Designing a Minibinder for a Glyoxalase-Like Protein

The target is a glyoxalase-like domain-containing protein from Actinomycetes, or possibly one domain of it. Its sequence is: MTVSVRTIVLDSLRPRSLAGFYAEVTGWKLREDEDVDEWAVLVNPDGGVNLAFQYAADFKPTTWPAQDRPQMLHLDLGVDDLDAEQERVLGLGARLLDTQRTFRVYADPEGHTFCLCAC

We start from this 89-residue minibinder: GYSRYRLSITVKVLDKNKKVEAKSAVATNKKTGKEIELKILSAKLFDTGSAPFELEDKKGEVIPIFIFPNYTEKDGNLTYEQDSVYLPN

A model of the two together, with the target as the first chain:
């Protein structure tokens, strides 16, 4: 048995709410057997790495591309149609930060950076 | 600080295309029972029944709240309920 990555965890002021954003983005479902104010999990339907959101009092957004509060880690989300998905994530409360040829950088509603990639 | 609140958000559905009019957002402190009102800055209803809201507290801070489909409908109004959420004092 080897070590495996089971969960990627984001700090959040409102774990259930941030999980809702990513649930709508990914189509993944919230696991309902937790205290979702403290710990919310989106289950990967393919059986791989889950996303989770952990309560962090006084969490503050990243300042990317400035490094006062750097991103450290970010999600890189593969999409089929970059323009259509951009329109959808902006409607869900994401904010566009940067545009490159094959990927774009966004802030989620709490200020974590993530990418949409049409690689 | 932050405290846990029960949140109730009511919107009126204006037409078949899910255009909505903001009605009220009331948060009840789960320890004290004290109610506060929040201004609804934006509301959008998705086909899934989920709704991203932007609320404003008395200090003018914008609070993004995404609520999963958990609402009741009465007389053209949808009332979204979330039994617990951290909100600033």
């Amino acid at each position: 048995m080897t070590v495996s990555v089971r969960t990627i965890v984001l700090d959040s002021l409102r774990p259930r709410s941030l999980a809702g954003f990513y649930a709508e983005v990914t189509g993944w479902k919230l696991r309902e057997d937790e205290d979702v104010d403290e710990w919310a999990v989106l289950v990967n339907p393919d059986g791989g790495v889950n996303l989770a959101f952990q309560y962090a009092a006084d969490f503050k957004p990243t300042t990317w591309p400035a490094q006062d509060r750097p991103q450290m880690l970010h999600l890189d989300l593969g999409v089929d149609d970059l323009d259509a998905e951009q329109e959808r994530v902006l409607g869900l409360g994401a904010r566009l930060l940067d545009t490159q040829r094959t990927f774009r950088v966004y802030a989620d509603p709490e200020g974590h950076t993530f990418c949409l990639c049409a690689c | 600080g932050y405290s846990r609140y029960r949140l109730s958000i009511t919107v009126k559905v204006l037409d078949k295309n899910k255009k909505v009019e903001a009605k009220s957002a009331v948060a009840t402190n789960k320890k004290t029972g004290k109610e506060i009102e929040l201004k609804i800055l934006s509301a959008k209803l998705f086909d899934t029944g989920s709704a991203p809201f932007e609320l404003e507290d008395k200090k003018g801070e914008v609070i993004p709240i995404f609520i999963f489909p958990n609402y009741t409908e009465k007389d053209g109004n949808l009332t979204y309920e979330q039994d617990s959420v951290y909100l600033p004092n």

The target's site includes a helix bearing Arg16, Ser17, Gly20, Phe21, Ala23 and Glu24, and another bearing Leu90, Gly91 and Leu92. Loops supply Leu13, Arg14, Asp35, Asp37, Glu38 and Pro109, and a strand adds Tyr55. Every mutation is in the binder, and each round builds on, and is compared with, the best design so far. However believable they seem, all structures and outcomes here are computed, not measured.

Problem 1. What happens if we change lysine 44 to tyrosine and glutamine 82 to aspartate?

Solution. The design ranks far worse, so we keep the original. Lys44 grazes target Gly91, and Gln82 rests on target Arg16. An aspartate near arginine sounds attractive, but the mutant cannot be placed reliably, and neither mutation can be singled out.

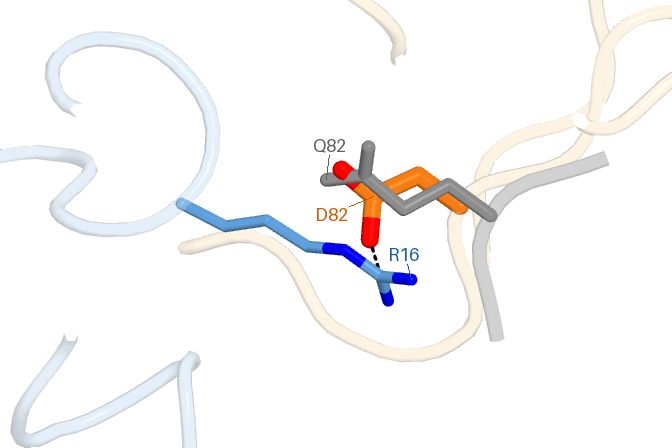
Glutamine 82 to aspartate beside target Arg16, with the old side chain gray, the new one orange and target residues blue. Here and below, any dashes link polar atoms that lie close in one sampled model; a bond that most other predictions lack is treated as absent in the text.

Problem 2. How does serine 50 to histidine fare?

Solution. It is expected to hurt greatly and is dropped. Ser50 only brushes target Glu24. A ring may be too bulky here, though there is no trustworthy model of the mutant complex to show it.

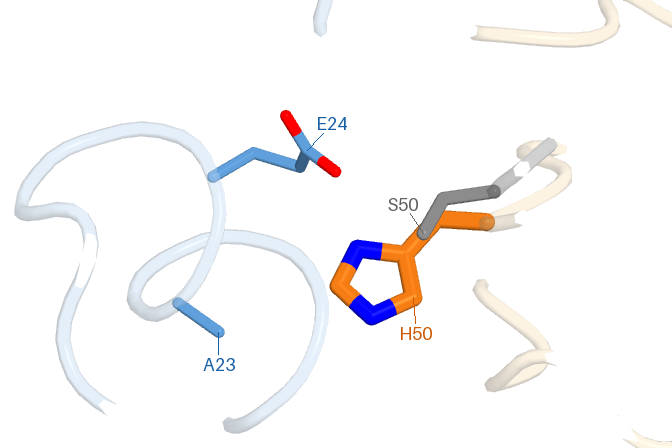
Serine 50 to histidine, near target Ala23 and Glu24.

Problem 3. What about isoleucine 65 to leucine with phenylalanine 66 to leucine?

Solution. This is a far poorer predicted binder, and the original stays. Ile65 hardly meets the target, whereas Phe66 lies across target Ser17, Gly20, Phe21 and Glu24. Glycine leaves room on a helix for a flat ring, so losing that ring is the likelier cause, although the mutant's placement is uncertain.

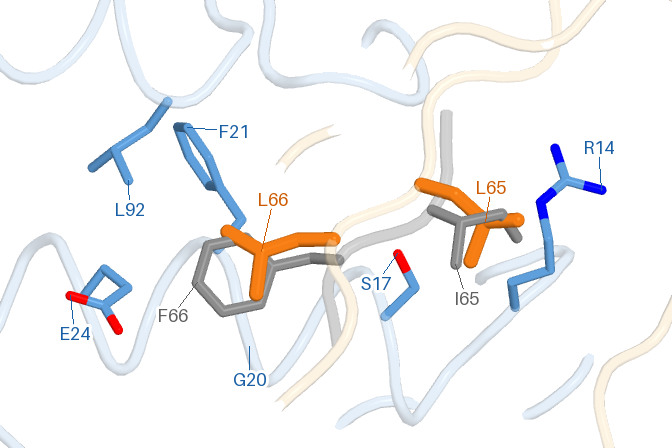
Isoleucine 65 and phenylalanine 66 to leucine, with target Arg14, Ser17, Gly20, Phe21 and Glu24.

Problem 4. What would you expect from tyrosine 86 to arginine?

Solution. It ranks better and is carried forward. Like tyrosine, arginine packs against target Asp37 and Tyr55 and makes a backbone hydrogen bond to target Arg14. The hydrogen bond to target Glu38 becomes a salt bridge, and a new hydrogen bond reaches Asp37's backbone. Binder Arg4 also gains packing against Asp37. A long, positive side chain appears to suit this acidic loop.

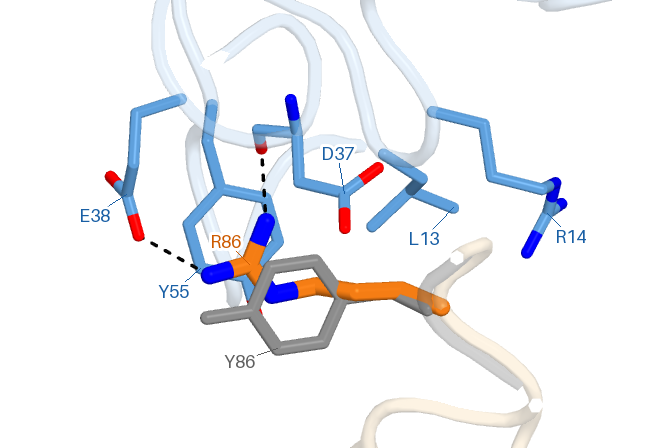
Tyrosine 86 to arginine, with target Arg14, Asp37, Glu38 and Tyr55.

Problem 5. What follows from phenylalanine 68 to aspartate and arginine 86 to lysine?

Solution. By the model, this design is far less likely to bind, and we discard it. No dependable complex emerges. Aspartate removes a ring covering target Arg16, Gly20, Ala23 and Leu30, and may be repelled by target Glu24. Lysine keeps arginine's charge but offers less hydrogen bonding, so both mutations could contribute.

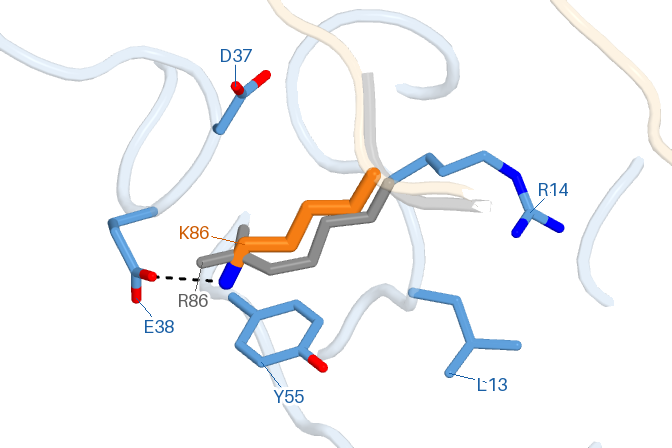
Arginine 86 to lysine, with target Asp37, Glu38 and Tyr55.

Problem 6. Does lysine 44 to aspartate help or hurt?

Solution. It is expected to hurt badly, so lysine stays. In the best design so far, Lys44 leans on target Gly91. Aspartate is shorter and oppositely charged, and may sit poorly near the target's backbone oxygens. The mutant's position is too uncertain to confirm this.

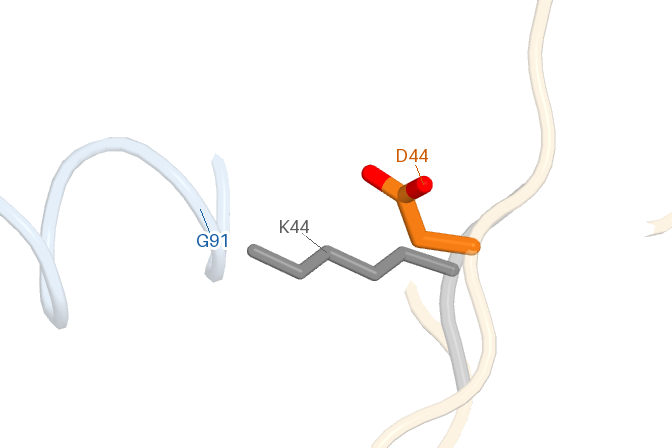
Lysine 44 to aspartate, beside target Gly91.

Problem 7. Where do isoleucine 63 to tyrosine and valine 85 to aspartate take us?

Solution. The pair ranks far worse and is set aside, with no convincing fit to the target. Both original residues pack against target Arg14. Arginine has a hydrocarbon stem as well as a charged tip, which may explain a preference for compact, nonpolar neighbours.

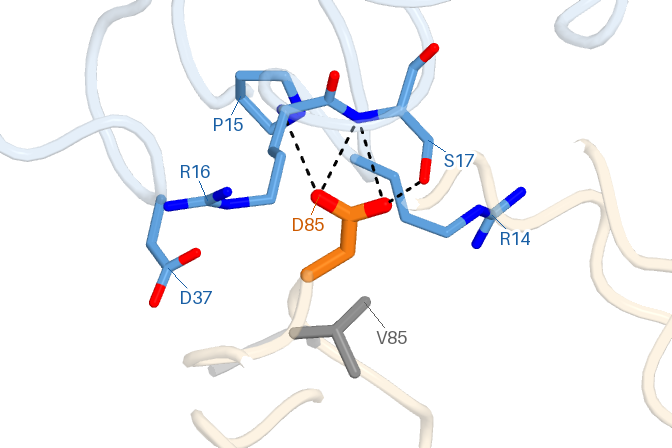
Valine 85 to aspartate, with target Arg14, Arg16 and Asp37.

Problem 8. What do serine 50 to asparagine and arginine 86 to valine do?

Solution. They make a much poorer predicted binder, and neither is kept. Asn50 preserves serine's hydrogen bond to target Glu24 and adds packing. Val86 still meets target Arg14 and Tyr55 but loses Asp37 and Glu38, while binder Arg4 loses its salt bridge to target Asp35. Loosening the hold on the acidic loop is the probable cost.

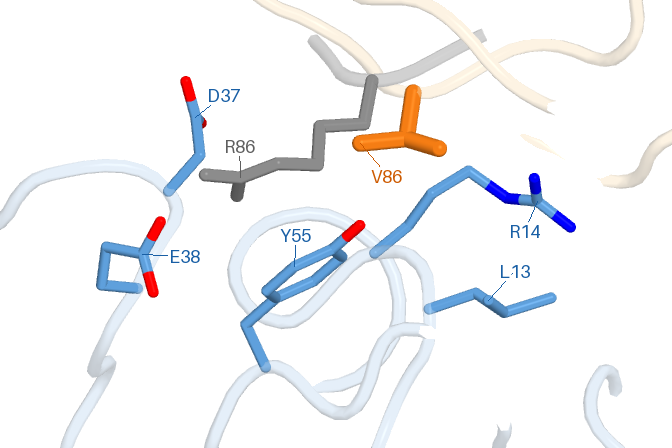
Arginine 86 to valine, with target Arg14, Asp37, Glu38 and Tyr55.

Problem 9. How about glutamine 82 to glutamate with arginine 86 to lysine?

Solution. The result ranks worse and is dropped. Glu82 adds a salt bridge to target Arg16. Lys86 keeps the bridge to target Glu38 but gives up the packing and hydrogen bond with target Asp37. This suggests that arginine's shape matters along with its charge, though the mutations are not tested separately.

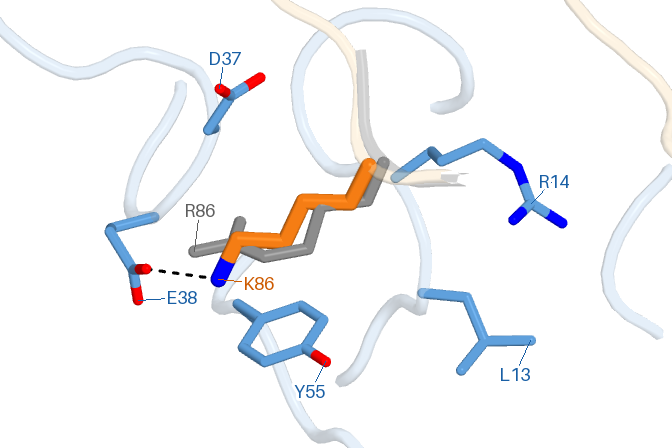
Arginine 86 to lysine, near target Arg14, Asp37 and Glu38.

Problem 10. What if we change only arginine 86 to phenylalanine?

Solution. Binding becomes far less likely, by the model, so arginine remains. The ring packs against target Asp37, Glu38 and Tyr55, but arginine's hydrogen bonds and salt bridge disappear. Binder Phe46 also loses contact with target Gly91. Packing alone seems insufficient at position 86.

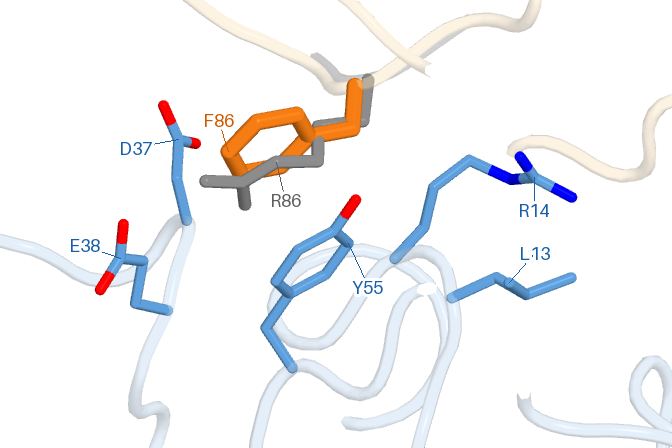
Arginine 86 to phenylalanine, with target Asp37, Glu38 and Tyr55.

Problem 11. How do threonine 48 to tryptophan and arginine 86 to tyrosine fare?

Solution. They rank far worse and are rejected, and the binder's placement is unclear. Tyrosine undoes round 4, while tryptophan replaces a small residue that hydrogen bonds to target Glu24. Lost polar contacts and added bulk may both matter.

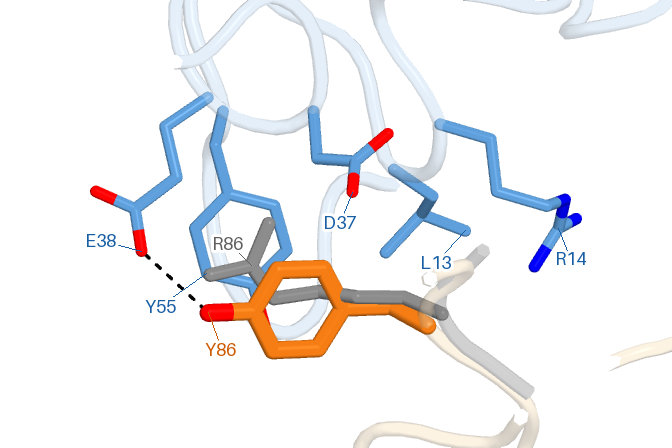
Arginine 86 to tyrosine, with target Asp37, Glu38 and Tyr55.

Problem 12. And threonine 79 to isoleucine with arginine 86 to tyrosine?

Solution. This is a poorer predicted binder, and we leave it behind. Position 79 has no consistent target contact with either side chain. Tyr86 trades the salt bridge with target Glu38 for a hydrogen bond and loses the bond to target Asp37's backbone. The milder setback suggests that tryptophan adds its own penalty in round 11.

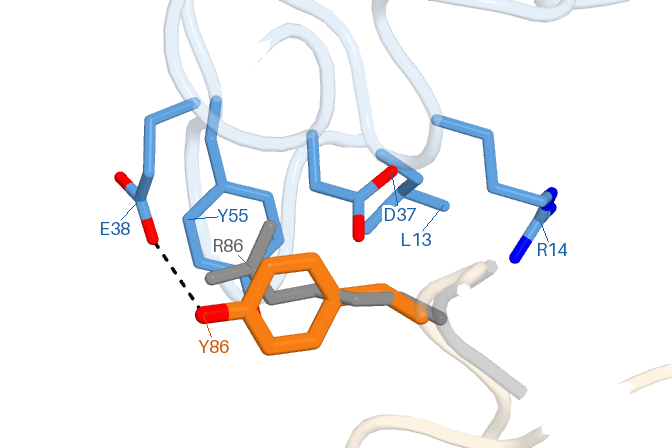
Arginine 86 to tyrosine, near target Arg14, Asp37 and Glu38.

Problem 13. What comes of tyrosine 2 to glutamine and phenylalanine 66 to glutamine?

Solution. Together they are expected to hurt and are not kept. Gln2 exchanges packing on target Leu13 for hydrogen bonds to its backbone and to target Arg14 and Tyr55. Gln66 retains target Ser17 and Gly20 but loses Phe21 and Glu24. Binder Arg4 and Arg86 also stop packing against target Asp37. The new hydrogen bonds apparently do not repay the lost packing.

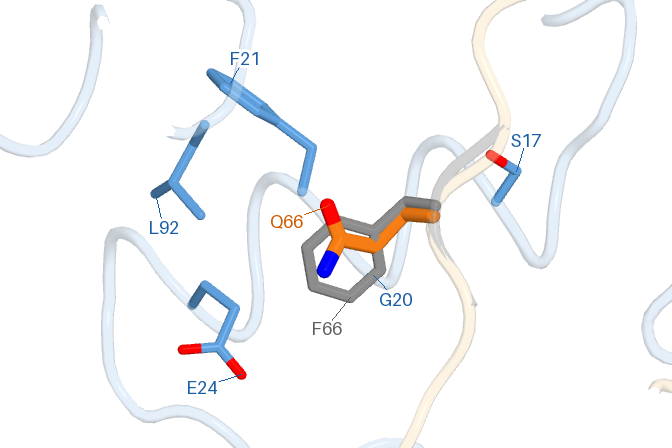
Phenylalanine 66 to glutamine, with target Ser17, Gly20, Phe21 and Glu24.

Problem 14. What happens with proline 52 to alanine and proline 69 to arginine?

Solution. The design ranks far better, and both mutations are carried forward. Pro69 has no regular target partner, but Arg69 forms a salt bridge with target Glu24. Ala52 makes less contact with target Leu92 than proline does, and binder Phe66 now packs there. Binder Phe68 reaches Glu24, and the salt bridge to target Asp37 passes from binder Arg4 to Arg86. The new charge pair is a plausible cause, but removing prolines may also let the backbone adjust.

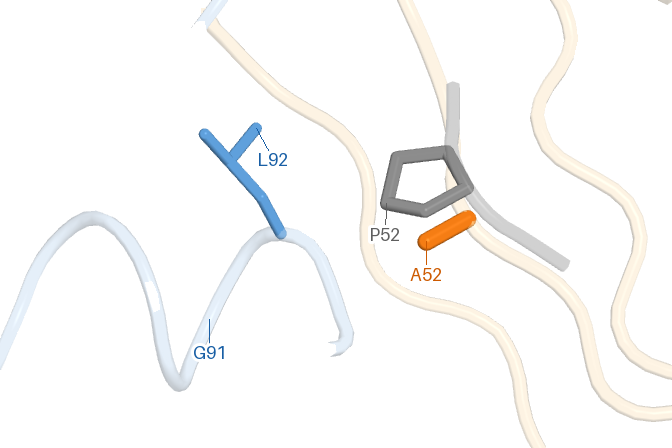
Proline 52 to alanine, beside target Gly91 and Leu92.

Problem 15. What would you expect from glutamine 82 to tryptophan and valine 85 to tyrosine?

Solution. By the model, the design is less likely to bind, so neither stays. Trp82 keeps target Arg16 and adds Ser17, while Tyr85 still rests on target Arg14. However, binder Arg86 loses its backbone hydrogen bond to Arg14 as binder Pro64 gains one, and packing on target Leu13 and Pro109 is lost. The larger rings may shift the whole fit.

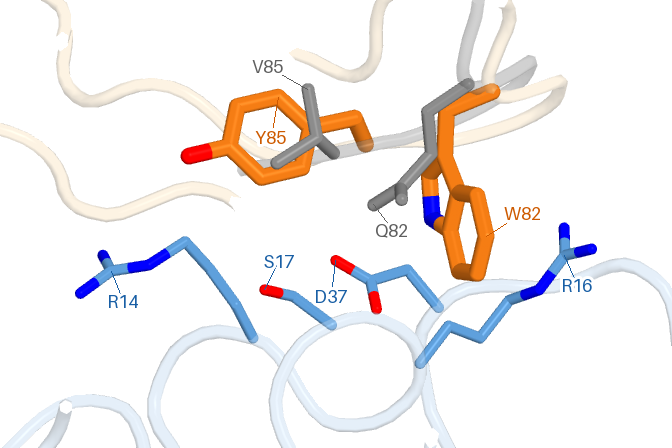
Glutamine 82 to tryptophan and valine 85 to tyrosine, with target Arg14, Arg16 and Ser17.

Problem 16. What about phenylalanine 46 to leucine with phenylalanine 68 to tyrosine?

Solution. The pair is expected to help, and we keep both. Leu46 retains target Leu92 but leaves Gly91, and binder Lys44 gains a hydrogen bond to the backbone of target Leu90. Tyr68 covers target Gly20, Ala23 and Glu24 just as phenylalanine does. Leucine may make room for the lysine, but the contacts do not settle which mutation matters.

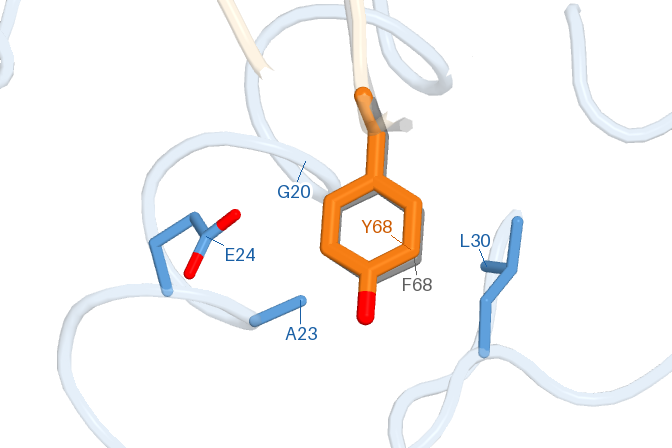
Phenylalanine 68 to tyrosine, with target Gly20, Ala23, Glu24 and Leu30.

The best design overall carries Leu46, Ala52, Tyr68, Arg69 and Arg86. It ranks far better than the start and has a confidently predicted interface. Its sequence is: GYSRYRLSITVKVLDKNKKVEAKSAVATNKKTGKEIELKILSAKLLDTGSAAFELEDKKGEVIPIFIYRNYTEKDGNLTYEQDSVRLPN

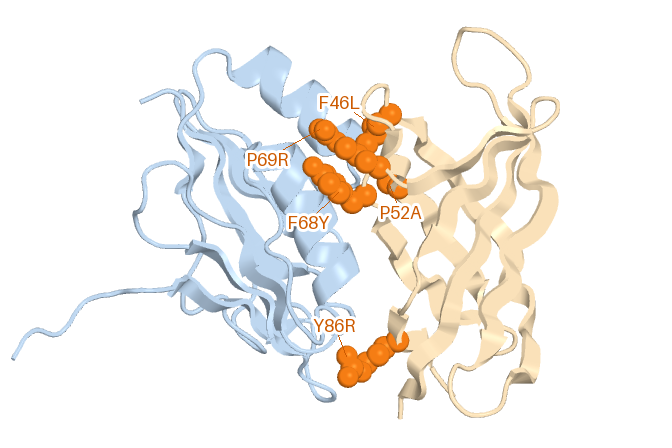
The final complex, with the target pale blue, the binder pale orange and the side chains that differ from the start as orange spheres.

So what does this target want? The predictions favor positive charge facing its acidic residues: binder Arg86 and Arg4 at the loop holding Asp35, Asp37 and Glu38, and binder Arg69, introduced together with Ala52, at Glu24. They favor aromatic rings at binder positions 66 and 68 over the helix around target Gly20, with the small, polar Thr48 and Ser50 bonding to Glu24. They also favor compact, nonpolar residues at binder positions 63 and 85 against target Arg14, and Lys44 and Leu46 along target Leu90 to Leu92.

The designs they disfavor replace Arg86, even with lysine, remove the ring at 66 or 68, put aspartate at 44, or add bulk at 48, 50, 63, 82 or 85. Most of these warnings come from paired mutations, so the firmest are those tested alone: histidine at 50, aspartate at 44 and phenylalanine at 86.